Mutating an antibody against a response regulatory domain

The antibody in this study covered a largely helical surface of its target, a response regulatory domain-containing protein from the PVC group of bacteria. The patch combined exposed hydrophobic side chains with charged and polar ones. Every structure and effect described here came from a structure prediction model's assessment of the interface, and none was measured.

Target sequence: MILIVDDDKLVVRSITRVLKKDFTIQTASDGVEAFEYLKSPDCKCMILDIKMPRINGIELLMLMQAEGIKLPVIVMAGFSDFTAKELKAFPNVVQFFQKPFEIEDMLEVVKKCTSN

Starting antibody Fv: VH: EVQLVESGGGLVQPGGSLRLSCAASGFTLSKYVIHWVRQAPGKGLEWVASIHSQFGLISYADSVKGRFTISADTSKNTAYLQMNSLRAEDTAVYYCARLPYRATPEETVLGFLDYWGQGTLVTVSS VL: DIQMTQSPSSLSASVGDRVTITCRASQSDEYRLAWYQQKPGKAPKLLIYSATTLQSGVPSRFSGSRSGTDFTLTISSLQPEDFATYYCQQAQTFFSLTFGQGTKVEIK

The two are predicted to dock like this:
Amino acid sequence: MILIVDDDKLVVRSITRVLKKDFTIQTASDGVEAFEYLKSPDCKCMILDIKMPRINGIELLMLMQAEGIKLPVIVMAGFSDFTAKELKAFPNVVQFFQKPFEIEDMLEVVKKCTSN
Amino acid sequence: EVQLVESGGGLVQPGGSLRLSCAASGFTLSKYVIHWVRQAPGKGLEWVASIHSQFGLISYADSVKGRFTISADTSKNTAYLQMNSLRAEDTAVYYCARLPYRATPEETVLGFLDYWGQGTLVTVSS
Amino acid sequence: DIQMTQSPSSLSASVGDRVTITCRASQSDEYRLAWYQQKPGKAPKLLIYSATTLQSGVPSRFSGSRSGTDFTLTISSLQPEDFATYYCQQAQTFFSLTFGQGTKVEIK
């Protein structure tokens, strides 16, 4: 299962359409909802938007580390959100995509994360 | 036995500088968000700045941006607030406090300060 | 930004009275709302977190509730030691906090 965490339904639909050909997809619109799925052993990778309401993506990464969740994370961020340097502190983050990006490039990273 | 102890307050002239210290014991400071909150005499609480030193994440209130710098020394388990270009309106008791965070199926813990120091007084006066 | 409107700014009550203090936020997020008690010359003390959860060691006469964007602290039977100023606080993030302006509770 690939977890997509983003409150933008258009972004979620676009990524899901590409990934559902190869993977089981679960979506969450905020970090509280996302955290329920992160504890599942079936969750293999998370695609995470940093800017979200309630619990933002940085807070979610902090919570994951505090709870010992080591799941690979692919981060999506807007132009002015965070830099790749700031994300280095989070060992779970395996790749960063600055919006806009090619979803096919993300698919290649997802395939690599889930094959171990 | 969690404790936070502020120090470094005192009397300073406008335009002057002070460095406050927040010494933590009973927990690892770098695993929590540490906040500075101030209270002017007879006034309410005002958030000032925060740091998570393990992740290098920092935030400031607009009223202090460019003048105050928050930092930490993990080897001393201590956070600092460097206050420059001080103004009379910066006169306050300065507290440091700890923000825990966790999310479990039973409990989501976000956005509160569970332990506070006793504060250190900063007076900015001619 | 989240704005907190706390009311009343002060109140007078007798021992045994039920006391109610309200905070209105521009956004509803119970996970990020807390209540503090501060006595003169002392640091604030956490009473309630996540809008309704009582902190360990806090007497059961304190309770918190939420209705939409309205958050309420209730003291069911005011005791002499409950003289204090009470603050609500909401976090925009782990790194950015906003406090209500406070409510001073005085004995008649």

Residues are numbered sequentially along each chain, without an antibody numbering scheme. Antibody residues carry the prefix VH or VL, and all others belong to the target.

In the starting model, VH H52, VH F55, VH Y101, VL F94 and VL F95 gathered around the target's helical M62. VH A103 lay against F35 and L63, VH L110 met the loop residue I55, and VL R32 reached R54 and E59. Each variant was built on the working design, meaning the best so far, and compared with it.

The first variant was VL F94I, in CDR-L3. The phenylalanine rested against E59, M62 and L63, and its backbone hydrogen-bonded to E59. Think of this mutation as a large downgrade to predicted binding. The model could no longer place the antibody reliably. Isoleucine is hydrophobic too, but its shorter, branched shape probably could not cover the same stretch of helix as a flat ring. Phenylalanine stayed.

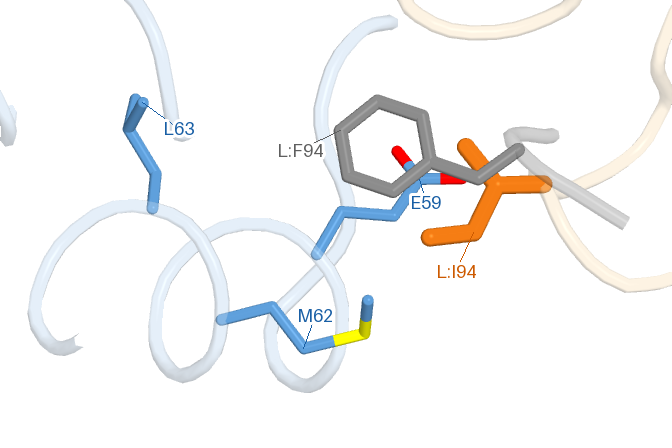
VL F94I beside target E59, M62 and L63, with the old side chain in gray, the new one in orange and target residues in blue. These views use one predicted model apiece and draw its polar contacts as dashes; the description keeps to bonds found in a majority of the models.

VL R32S changed a CDR-L1 arginine that formed a salt bridge with E59 and a hydrogen bond to the backbone of R54. With this mutation engineered in, the target was predicted to find the antibody a far looser partner. No dependable complex emerged. Serine has neither the charge nor the reach of arginine, so it presumably lost both links at once. The mutation was dropped.

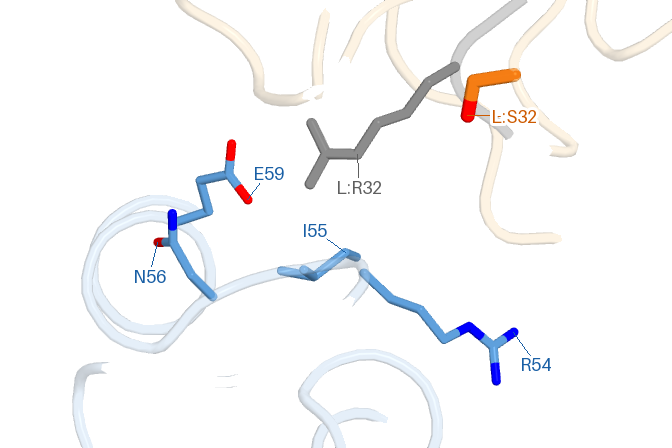
VL R32S with target R54, I55, N56 and E59.

VL D29S, in the same loop, replaced an aspartate that only grazed R54. The modelled verdict was that it weakened binding. The serine made no consistent contact with the target. Aspartate may have offered a useful attraction to the positive R54, or helped to shape its own loop, and it was retained.

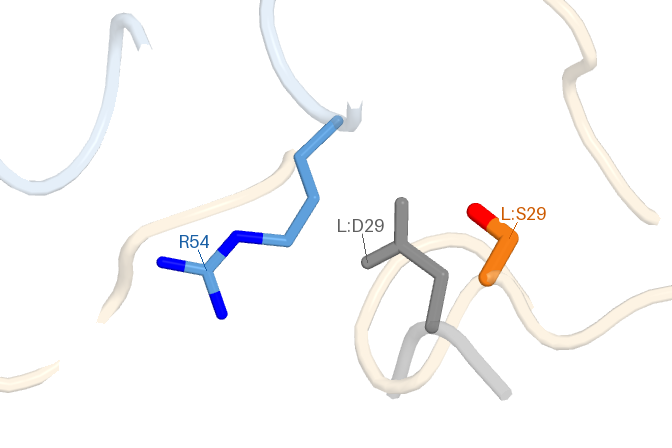
VL D29S near target R54.

VL D29L put a hydrophobic side chain in place of that same aspartate at the fringe of R54. Set against the working design, this variant was a much weaker predicted binder, with no trustworthy placement on the target. Leucine removes the charge, as serine did, and also cannot hydrogen-bond through its side chain, which may explain the larger penalty. It was discarded.

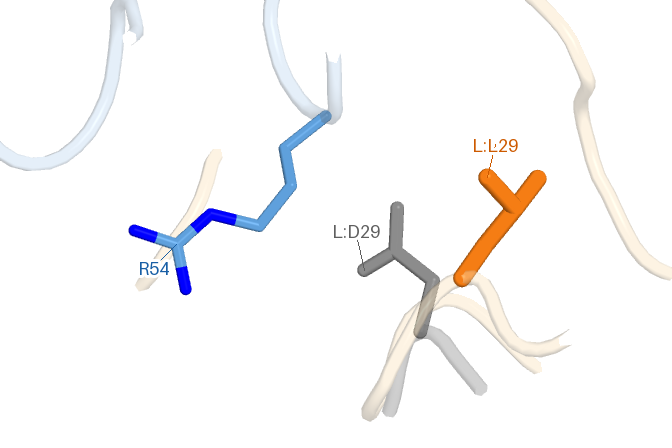
VL D29L near target R54.

VH T108I altered a CDR-H3 threonine that had no lasting contact with the target. Under this mutation, computed binding was better. The isoleucine settled against V32, although VL F94 lost its contact with L63. Exchanging a hydroxyl for more hydrocarbon plausibly extended the hydrophobic edge of the interface. This variant became the working design.

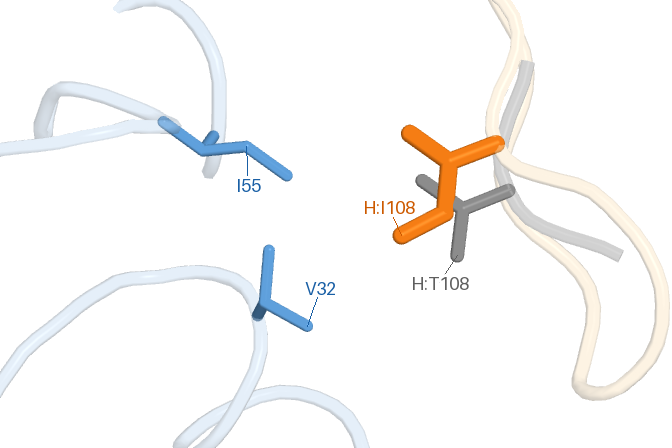
VH T108I with target V32 and I55.

The next variant combined VH A103L with VL Y31E. The CDR-H3 alanine sat against F35 and L63, while the CDR-L1 tyrosine had no steady partner on the target. Think of the pair as an upgrade to predicted binding. Leucine kept the contacts with F35 and L63, and glutamate formed a salt bridge with R54. VL F94 regained L63, while VH I108 slipped away from V32. Fuller hydrophobic packing and the new charge pair were both plausible contributors, but neither mutation was tested alone. Both joined VH T108I in the working design.

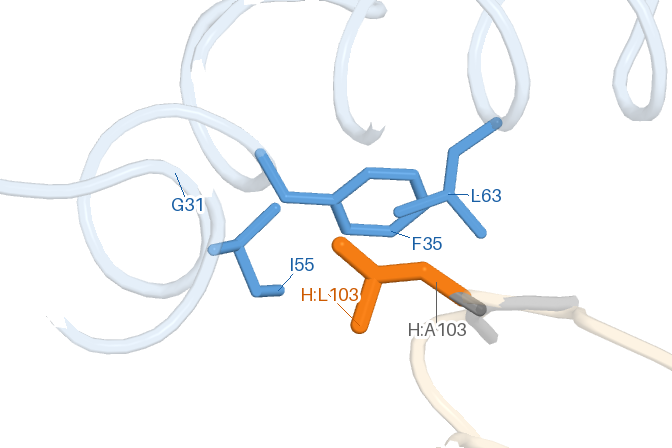
VH A103L with target G31, F35, I55 and L63.

VH L103I then exchanged the new leucine, lying against F35 and L63, for its isomer. The target was expected to find this antibody an essentially unchanged partner. Isoleucine touched the same residues, suggesting that this spot accepted either branching pattern in a hydrophobic side chain of that size. With nothing gained, leucine stayed.

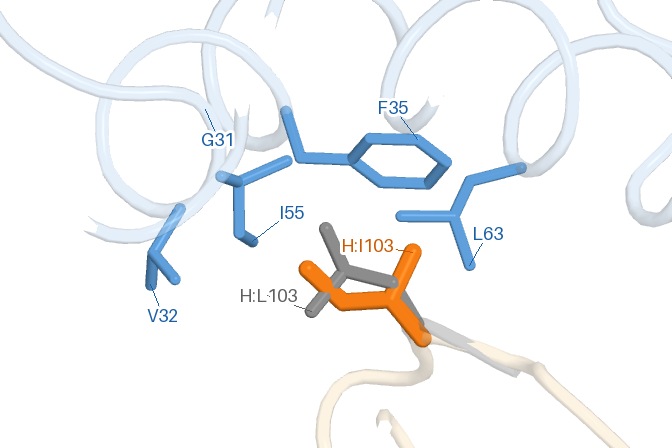
VH L103I with target G31, V32, F35, I55 and L63.

VH T104S removed a methyl group from the neighboring threonine, which brushed E67. In the prediction, this weakened binding. The serine brushed K39 instead. Such faint contacts did not explain the loss, though the branched threonine may have steadied CDR-H3. The working design kept threonine.

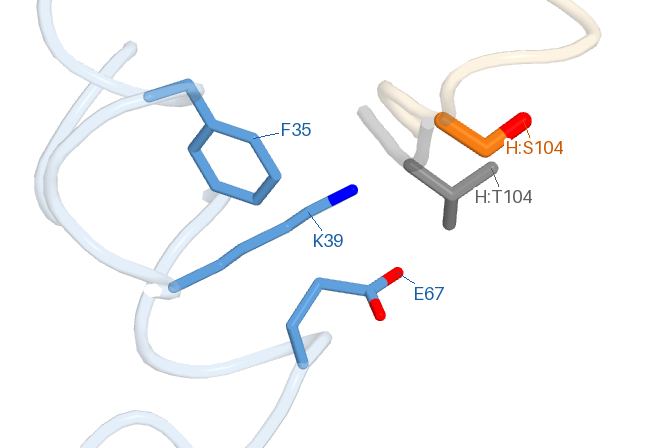
VH T104S with target F35, K39 and E67.

VH F55P replaced a CDR-H2 ring that lay across M62, Q65, A89 and F90. Compared with the working design, this variant was a weaker binder in the model. Proline held on to A89 and F90 but gave up M62 and Q65, and VL F94 lost L63. VH Q54 gained a backbone hydrogen bond to Q65, and VH L57 closed against F90. These gains apparently did not make up for a ring that reached M62, and the mutation was set aside.

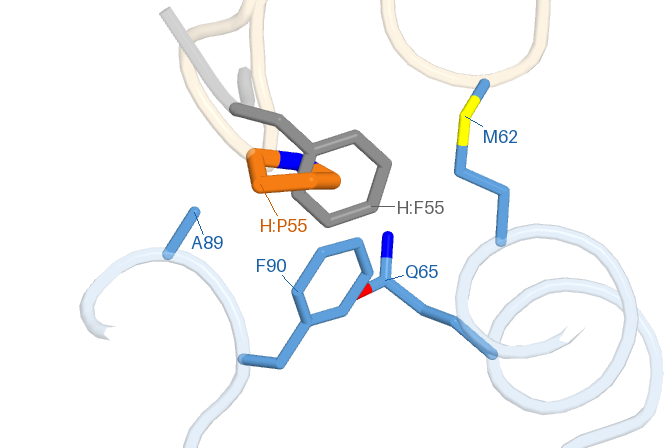
VH F55P with target M62, Q65, A89 and F90.

VH F55Y added just a hydroxyl to that phenylalanine among M62, Q65, A89 and F90. Under this mutation, predicted binding was far worse. The antibody shifted position, the tyrosine found no stable contact, and the salt bridge between VL E31 and R54 disappeared. Together with the proline result, this suggested a site closely fitted to phenylalanine, with little tolerance for a longer, polar tip. Phenylalanine remained.

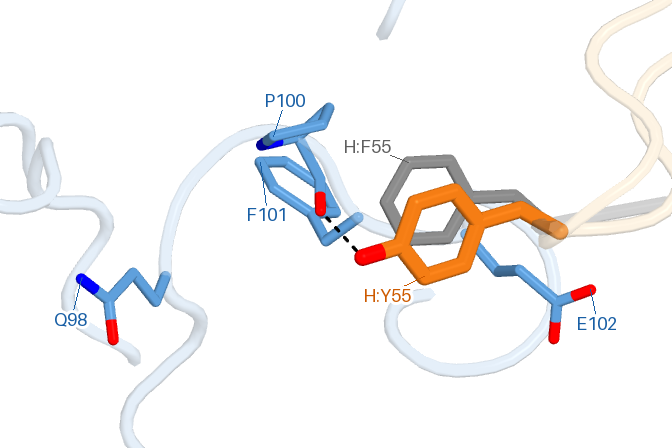
VH F55Y, with the old antibody laid onto the new pose, near target Q98, P100, F101 and E102.

VH Y101L and VH L110E were made together in CDR-H3. The tyrosine had rested on M62 and L63, and the leucine on I55. Think of this combination as a severe downgrade to modelled binding. It yielded no reliable arrangement of the complex. Losing an aromatic ring and setting a charge against hydrophobic I55 could each have done harm, and their effects could not be separated. Neither was kept.

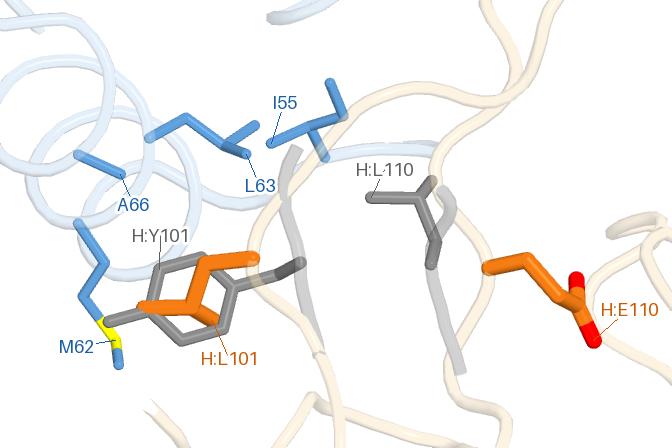
VH Y101L and VH L110E with target I55, M62, L63 and A66.

Another variant paired VH R102K with VL D29E, both of which preserved charge. The CDR-H3 arginine lightly touched L63 and E67, and the aspartate skimmed R54. With both changes, the target was predicted to find the antibody a looser partner. Lysine retained only a faint contact with L63, and glutamate had no persistent contact. Side-chain geometry may therefore have mattered as well as charge at one or both positions. Both original residues stayed.

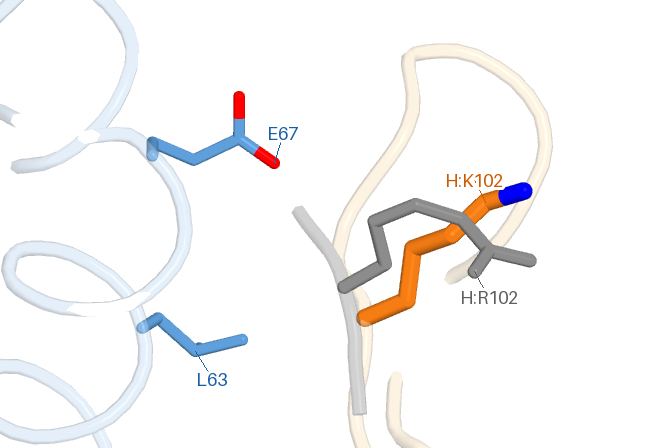
VH R102K with target L63 and E67.

VH L57T in CDR-H2 came with VL T93K in CDR-L3. The leucine lay at the margin of I58, M62 and F90, and the threonine at the margin of N56 and E59. The computed effect was greatly weakened binding, and the model did not settle on a credible complex. Threonine may have thinned the hydrophobic rim, or lysine may have crowded the region where VL R32 met E59. The slight original contacts left the cause uncertain, and the pair was rejected.

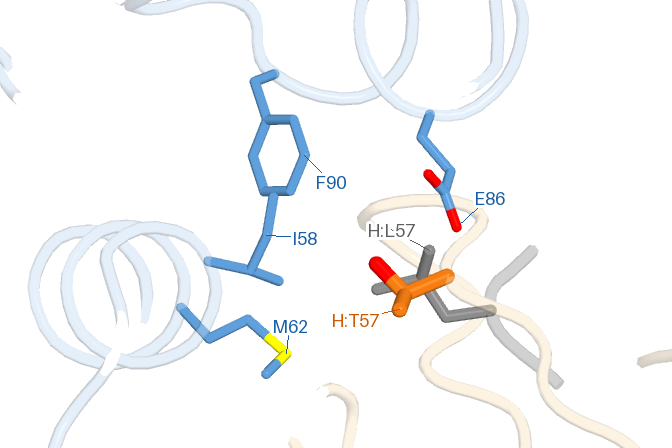
VH L57T with target I58, M62, E86 and F90.

VH H52Y enlarged a CDR-H2 histidine that pressed against M62. Set against the working design, this variant was predicted to bind far more weakly. Its position on the target could not be established with confidence. With other rings already surrounding M62, there was probably too little room for tyrosine, so histidine was kept.

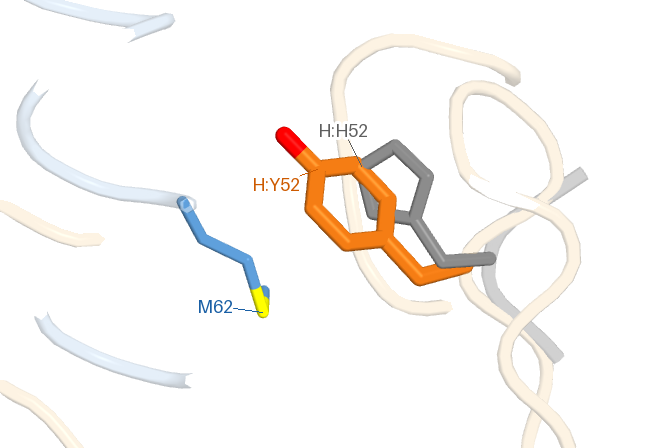
VH H52Y beside target M62.

The best design overall carried VH A103L, VH T108I and VL Y31E. Its interface was modelled with confidence, and its predicted binding was far better than that of the starting antibody.

Final antibody Fv: VH: EVQLVESGGGLVQPGGSLRLSCAASGFTLSKYVIHWVRQAPGKGLEWVASIHSQFGLISYADSVKGRFTISADTSKNTAYLQMNSLRAEDTAVYYCARLPYRLTPEEIVLGFLDYWGQGTLVTVSS VL: DIQMTQSPSSLSASVGDRVTITCRASQSDEERLAWYQQKPGKAPKLLIYSATTLQSGVPSRFSGSRSGTDFTLTISSLQPEDFATYYCQQAQTFFSLTFGQGTKVEIK

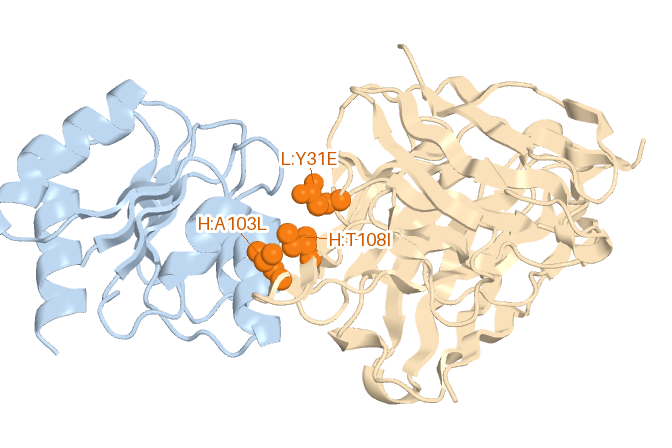
The whole final complex, with the target in pale blue, the antibody in pale orange and side chains that differ from the start as orange spheres.

For this target, the predictions favored a close-fitting cluster of rings around M62 and L63. That meant histidine at VH 52 and phenylalanine at VH 55 and VL 94, alongside VH Y101 and VL F95, neither of which was varied alone. On the adjoining hydrophobic surface, they favored leucine or isoleucine at VH 103 against F35 and L63, with VH L110 retained against I55. Isoleucine was preferred at VH 108, although its V32 contact did not persist in the final model.

At the charged edge, the predictions favored arginine at VL 32 for E59 and the R54 backbone, with aspartate at VL 29 and, as part of a paired change, glutamate at VL 31 near the R54 side chain. They argued against enlarging, shrinking or adding polarity to the rings tested around M62, and against stripping charge from CDR-L1. They also counselled care at lightly contacting positions such as VH T104, where even a conservative mutation lowered predicted binding.